The target is a nitroreductase from Actinomycetes.

Target sequence: MLLRAPILAFRAGLGGLFGERLLCLTHIGRVSGRPRQVVLEVVDRGDEPDSFVVASAYARRSQWMRNVLARPAVRYQVGRRTYHGTAVPLPSADSGRRLADYARRHPLTAEELMRSLGHAPRDSADYEALGADSEHGVPLVLLRPDDEARGGAED

Starting binder sequence: MELIAVDVFDLGDDKKKLKKLLKELEEAKEAFADLGVEVSATVRESKDGKKVYVFLYQEDDDDDE

Folding the sequences together gives this model.
């Protein structure tokens, strides 16, 4: 069976649609221990190479968020590259700033995304509050690679 | 169902771009299915017909039943 990465779908002719803003996260069921997949939106790059910041649009109402809080070891696929890494919820202030930055870069998208989630942010401060609210807002999660996942840079 | 992402696409006055977009969206949904993720989409035009909003959704996994 041929596997196709989400980024291949976007390169097939929808270059402006979603761009490279989607990734596939493999997270471990907190009860079953079984791997499961979810597609998430990348809202920012992390500070390190191959690290990405994703939106948790439903916070702890989603299973993937609850699973990574319990078992932060994950795999994530962006394009043709798969990383072994760790899911790290961002501190609330950093999460808020990054969500507001996302909204400045993509104002129409962010407005419609938040409205679809039942929020009504009016300005940058409202976006900061949404990103800082880990229970009822849209908290952000850093996916960062393990050191072994970067073994290709080793001599 | 959980919302994955929203994007906006500018059609301008060329409605043929909408048909092309929908066809490519179906191809993208097939690619996600190969990864084991069922994705659905809602497409809404702006009131003036010049923009299209694409909403992508996926099934929320049940808890580890």
């Amino acid at each position: 069976m041929l596997l196709r990465a989400p980024i291949l779908a976007f390169r097939a002719g929808l270059g402006g649609l979603f761009g490279e803003r989607l990734l596939c996260l493999t997270h471990i069921g907190r009860v079953s221990g079984r791997p499961r997949q979810v597609v998430l939106e990348v809202v920012d790059r992390g500070d390190e190479p191959d690290s990405f910041v994703v939106a948790s649009a439903y916070a702890r109402r989603s299973q993937w968020m609850r699973n990574v809080l319990a078992r932060p070891a994950v795999r994530y696929q962006v394009g043709r590259r798969t990383y072994h890494g760790t899911a790290v919820p961002l501190p609330s202030a950093d999460s808020g700033r990054r969500l507001a930055d996302y909204a400045r870069r993509h104002p129409l998208t962010a407005e419609e995304l938040m409205r679809s989630l039942g929020h009504a942010p009016r300005d940058s401060a409202d976006y900061e509050a949404l990103g800082a609210d880990s229970e009822h807002g849209v908290p952000l999660v850093l996916l960062r690679p393990d050191d072994e996942a970067r073994g290709g840079a080793e001599d | 169902m959980e919302l994955i992402a929203v994007d906006v696409f500018d059609l301008g006055d060329d409605k043929k771009k909408l048909k092309k977009l929908l066809k490519e969206l179906e191809e993208a949904k097939e690619a996600f299915a190969d990864l084991g993720v069922e994705v659905s989409a809602t497409v809404r035009e702006s009131k003036d017909g010049k923009k299209v909003y694409v909403f992508l959704y996926q099934e929320d996994d049940d808890d580890d039943e």

All structures and binding effects described here were computed, and none was measured.

The first variant carried D7F, in the binder's first strand. Asp7 had rested against target Leu17 and Phe18, hydrogen bonding to the Phe18 backbone and forming a salt bridge with target Arg21. Predicted affinity rose, and this variant became the template. The new ring lay against target Phe18, Arg21 and Leu22, while several binder neighbours gained or lost contact with Phe18. Covering this largely hydrophobic patch was probably worth more than the polar bonds given up.

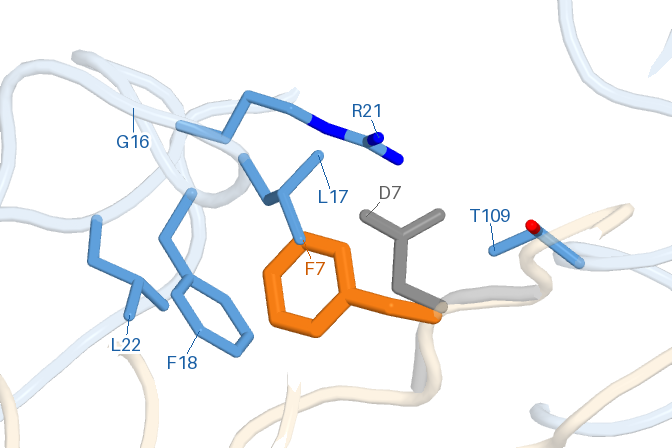
D7F near target Leu17, Phe18, Arg21 and Leu22, with the old side chain gray, the new one orange and target residues blue. Dashes in these pictures mark polar contacts in a single prediction; the description keeps to bonds found in a majority of the models.

The swap L35M altered a binder helix residue that touched target Phe10, Cys24 and Gln77. Predicted affinity held steady, and the template kept leucine. Methionine retained only Cys24, suggesting that a close fit mattered little here.

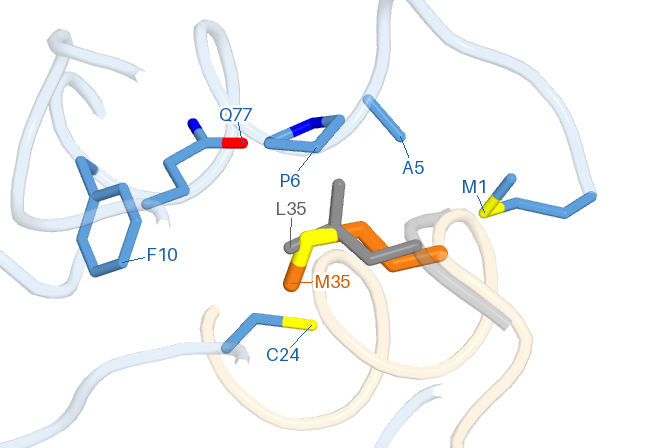
L35M with target Phe10, Cys24 and Gln77.

E27A+A28M+A31M changed the same helix. Binder Glu27 had no lasting contact, Ala28 grazed target Leu14, and Ala31 grazed target Ala9 and Phe10. The result was a rise in predicted affinity, and all three swaps entered the template. Met28 reached target Leu22, Met31 covered target Ala9, Phe10 and Leu14, and Ala27 just brushed target Gly13. Longer nonpolar side chains plausibly filled space that the alanines had left empty, although no single swap could be credited.

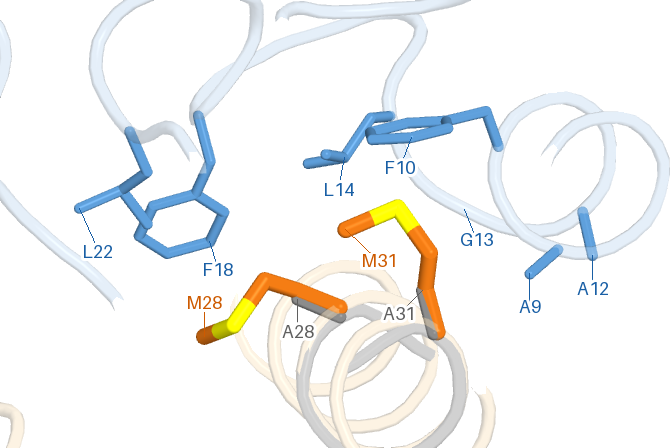
A28M and A31M with target Ala9, Phe10, Leu14 and Leu22.

In L18Y+S46T+F55Y, only Phe55, in the binder's third strand, had a steady partner, target Glu112. Predicted affinity fell, so the variant was set aside. Tyr55 added a hydrogen bond to Glu112 and the other two positions remained out of contact, but binder Ile4, Met28 and Phe32 lost packing against target Leu40, Leu22 and Cys24, respectively. The new bond apparently did not make up for the looser fit.

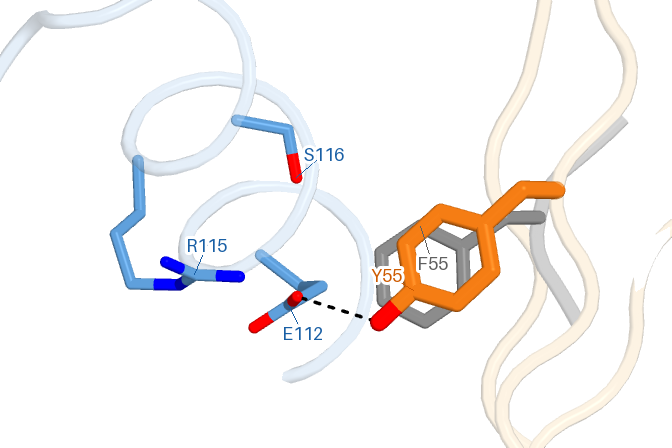
F55Y with target Glu112, Arg115 and Ser116.

V8W+F9V+D61S came next. In the binder's first strand, Val8 had touched target Leu108 and Thr109, with a backbone hydrogen bond to the latter, and Phe9 had covered target Leu17 and Phe18. Binder loop residue Asp61 had paired with target Arg36 and touched Gln63. Predicted affinity dropped sharply, and the template stood. Trp8 kept only Leu108, Val9 touched target Leu14 instead of its former partners, and Ser61 could not form the salt bridge. Any of these losses may have contributed.

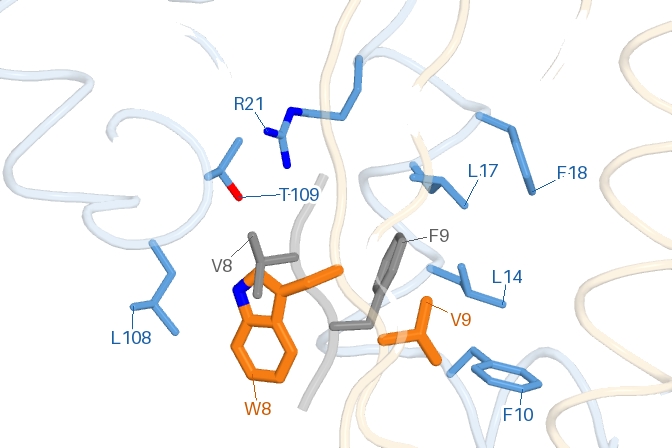
V8W and F9V with target Leu14, Leu17, Phe18, Leu108 and Thr109.

K51R replaced a lysine in the binder's third strand that leaned on target Leu108. With predicted affinity essentially unchanged, lysine stayed. Arginine made the same contact, presumably because both residues offer a long aliphatic stem.

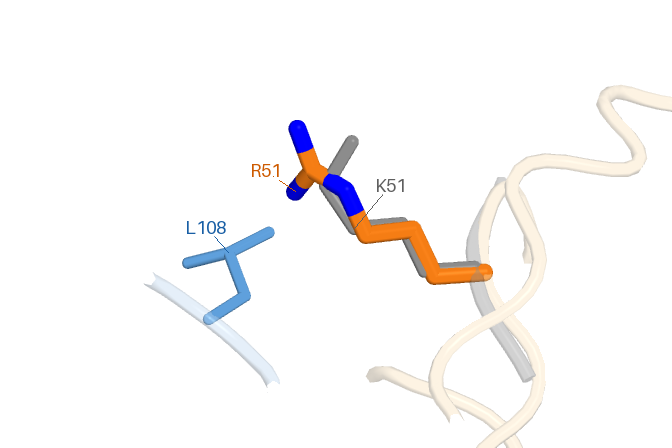
K51R beside target Leu108.

L3Q+L25I+Y53F involved all three of the binder's first strand, helix and third strand. Leu3 had touched target Tyr58, Leu113 and Leu117, with a backbone hydrogen bond to Tyr58; Leu25 had touched target Phe18, and Tyr53 target Glu112. Predicted affinity barely moved, and the swaps were not kept. Those contacts all survived, and Gln3 added a hydrogen bond to target Ser116. The tyrosine hydroxyl seemed dispensable.

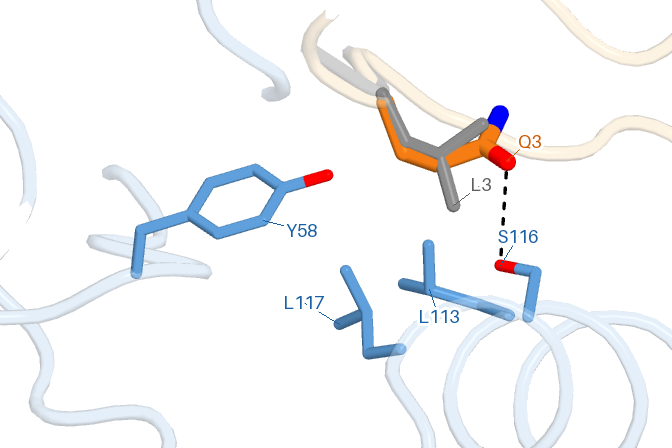
L3Q with target Tyr58, Leu113, Ser116 and Leu117.

F55N, made alone, removed the binder ring that lay against target Glu112. A steep fall in predicted affinity followed, and phenylalanine remained. Asn55 only skimmed target Glu112 and Ser116, and a new salt bridge from binder Arg44 to Glu112 did not rescue the variant. Even beside a charged residue, a broad nonpolar face appeared valuable, probably because it covered the carbon portion of the glutamate.

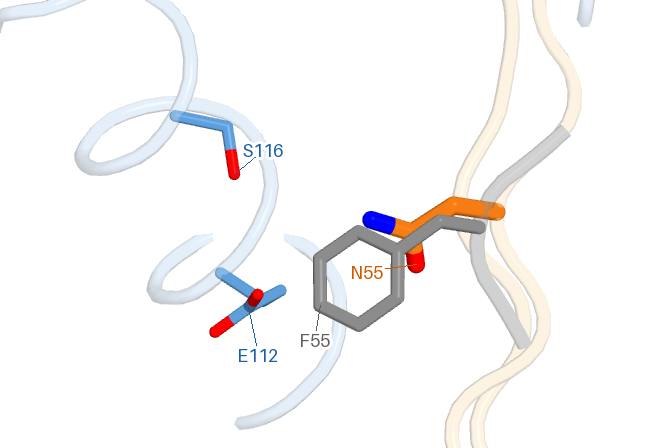
F55N with target Glu112 and Ser116.

Before E2K+L21W+Q58M, binder Glu2 touched target Tyr58, and binder Leu21, in the helix, sat against target Leu17 and Phe18. Binder Gln58, in the third strand, touched target Val38 and Val39 and hydrogen bonded to the Val39 backbone. Predicted affinity fell a long way, and the variant was dropped. Lys2 and Trp21 kept their partners, but Met58 retained only Val38, and binder Phe9 and Glu24 left target Phe18. The missing hydrogen bond or crowding by tryptophan could have been responsible.

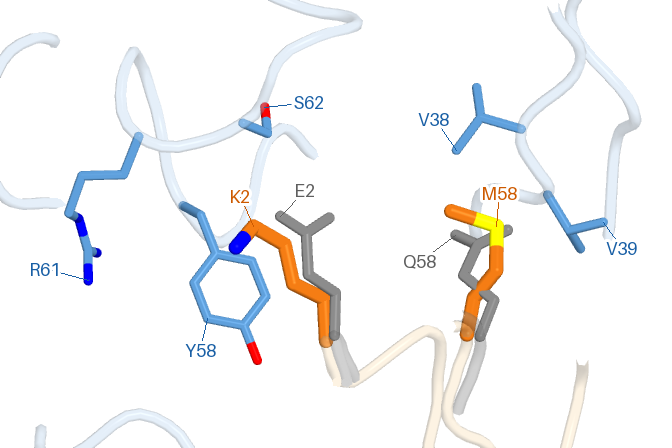
E2K and Q58M with target Val38, Val39, Tyr58 and Ser62.

M1N+E2W+L21A again altered binder Glu2, at target Tyr58, and binder Leu21, at target Leu17 and Phe18, along with Met1, which grazed Tyr58. This variant suffered a large fall in predicted affinity and was discarded. Asn1 and Trp2 made much the same contacts as before, whereas Ala21 hardly reached its partners, and binder Asp63 lost a salt bridge to target Arg36. A gap in the hydrophobic packing was a likely contributor.

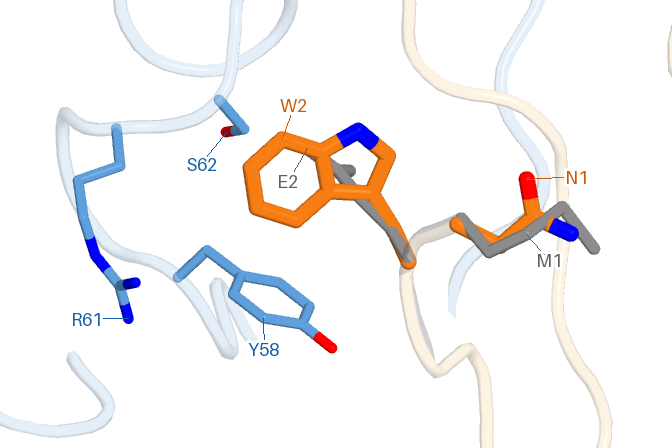
M1N and E2W with target Tyr58, Arg61 and Ser62.

A27S+M31A+F32L returned to the binder helix, where Ala27 brushed target Gly13, Met31 covered target Ala9, Phe10 and Leu14, and Phe32 spanned target Leu22, Cys24 and Val39. Predicted affinity declined, leaving the template in place. Ser27 and Ala31 made no steady contact, and Leu32 held only Val39. Shrinking two neighbouring side chains probably uncovered too much nonpolar surface.

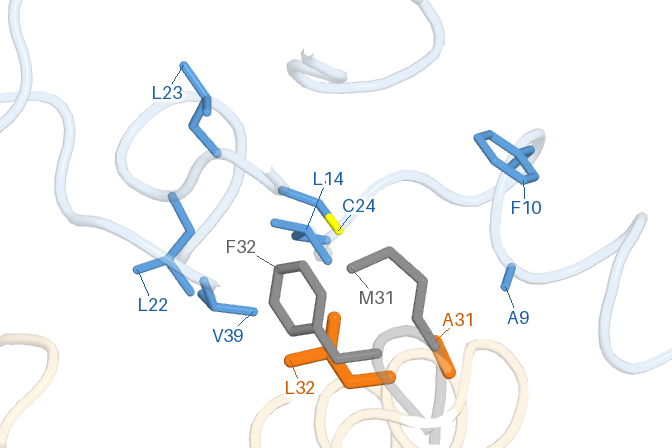
M31A and F32L with target Ala9, Phe10, Leu14, Leu22, Cys24 and Val39.

D34E lengthened a binder helix residue that scarcely touched target Ala9. It made no real difference to predicted affinity and was not adopted. Glu34 found no lasting partner, consistent with a position at the rim of the interface.

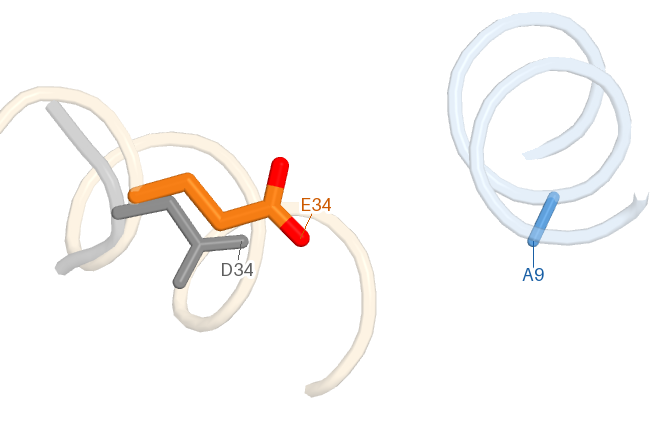
D34E near target Ala9.

E65D shortened the binder's C-terminal residue, which had no steady contact. Predicted affinity stayed level, and the template kept glutamate. Asp65 formed a salt bridge with target Arg30 and touched target Val31, but such contacts on an exposed, probably mobile tail may be worth little.

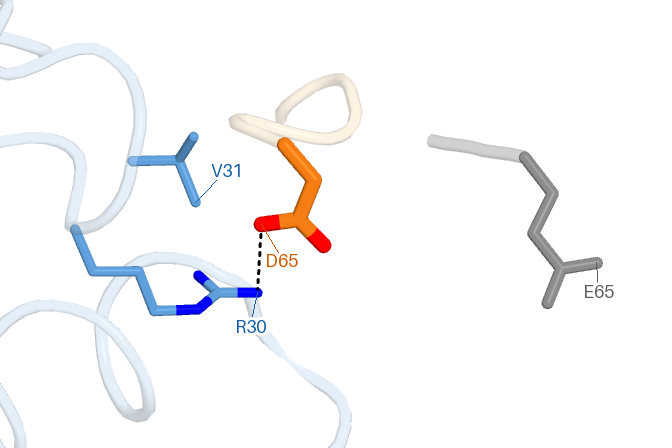
E65D with target Arg30 and Val31, the old binder laid onto the new pose.

L3M changed the binder residue lying against target Tyr58, Leu113 and Leu117. Predicted affinity neither rose nor fell appreciably, so leucine stayed. Methionine, like glutamine earlier, preserved the packing and the backbone hydrogen bond, suggesting that the site accepted various side chains of similar size.

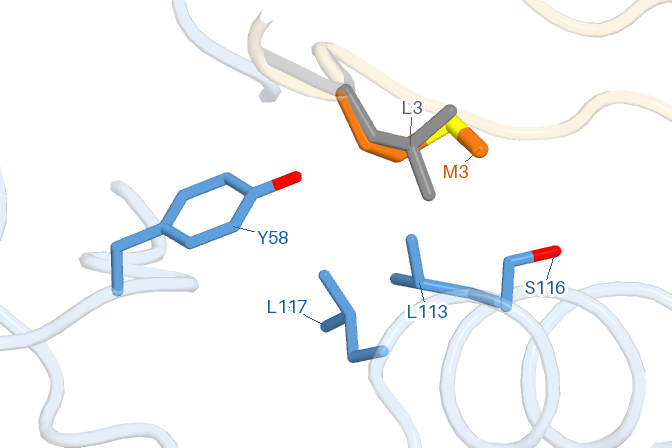
L3M with target Tyr58, Leu113 and Leu117.

L35M was then tried on the newer template, where binder Leu35 still touched target Phe10, Cys24 and Gln77. Once again predicted affinity was about the same, and the swap was passed over. Met35 kept Cys24 and Gln77 but missed Phe10, a contact that seemed expendable.

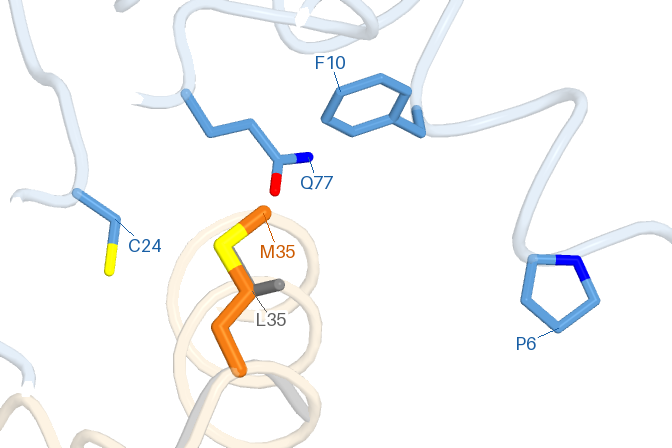
L35M with target Pro6, Phe10, Cys24 and Gln77.

L21Y+V37Y+D62E replaced binder Leu21, at target Leu17 and Phe18, and two binder loop residues: Val37, at target Gln37 and Val39, and Asp62, which lacked a steady partner. Predicted affinity plunged, and none was retained. Tyr21 lost Phe18, Tyr37 lost Val39, and Glu62 merely grazed target Arg36 and Gln63. Binder Met28 and Phe32 also left target Leu22, so the bulky rings may have pushed the helix out of place.

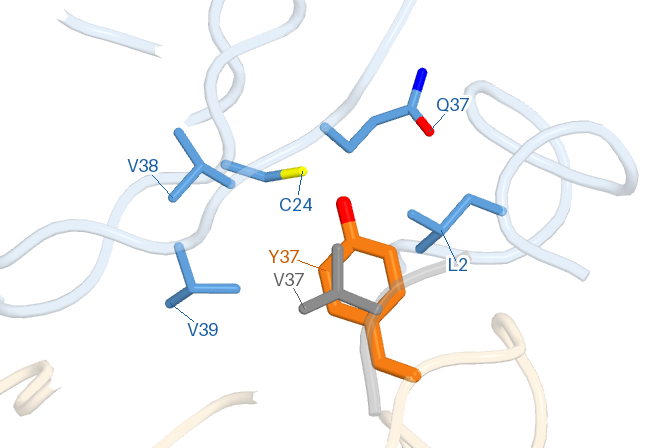
V37Y with target Cys24, Gln37, Val38 and Val39.

A27K+M31S+V43I altered binder Ala27, which brushed target Gly13, binder Met31, on target Ala9, Phe10 and Leu14, and binder Val43, a second-strand residue without steady contact. Predicted affinity was little changed, and the template was kept. Lys27 settled against Gly13, Ser31 kept only Phe10, and Ile43 stayed clear of the target. Either lysine compensated or Met31 mattered less than its contacts implied; the latter would point to F32L in the earlier decline.

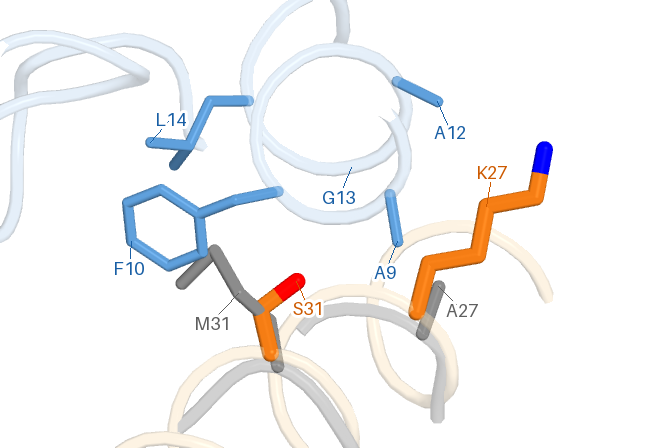
A27K and M31S with target Ala9, Phe10, Gly13 and Leu14.

The best design overall was D7F+E27A+A28M+A31M, with a confidently modelled interface and a predicted affinity far above that of the start.

Final binder sequence: MELIAVFVFDLGDDKKKLKKLLKELEAMKEMFADLGVEVSATVRESKDGKKVYVFLYQEDDDDDE

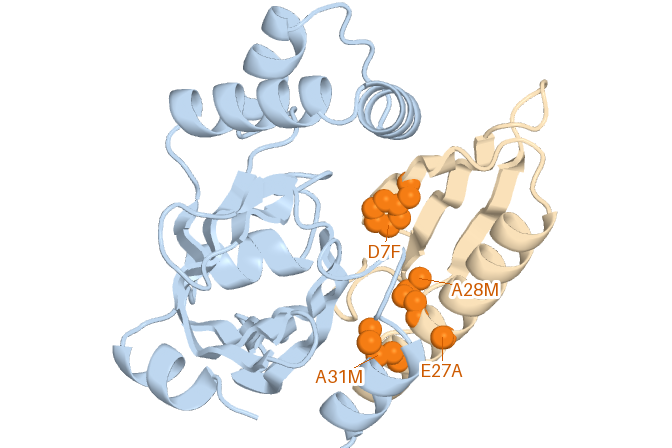
The final complex, with the target pale blue, the binder pale orange and side chains that differ from the start as orange spheres.

The predictions favored, above all, well-fitted nonpolar cover for target Leu17, Phe18 and Leu22 and for the nearby Cys24 and Val39. The clearest single-swap evidence supported phenylalanine at binder position 7, and at position 55 against target Glu112. Grouped swaps supported Phe9, Met28 and Phe32, a medium hydrophobic residue such as leucine at 21, and compact valines at 8 and 37. Every variant altering binder Leu21 had much lower predicted affinity, though each carried other swaps. The favored design also kept hydrogen bonds from the backbones of binder Leu3 and Val8 to target Tyr58 and Thr109, the bond from binder Gln58 to the target Val39 backbone, and acidic residues facing target Arg36.

Binder positions 3, 34, 35, 51 and 65 tolerated similar side chains, and position 31 accepted serine in one combination. The predictions argued against shrinking the main hydrophobic contacts, forcing large rings into positions already filled by valine or leucine, and trading packing for an extra hydrogen bond or salt bridge.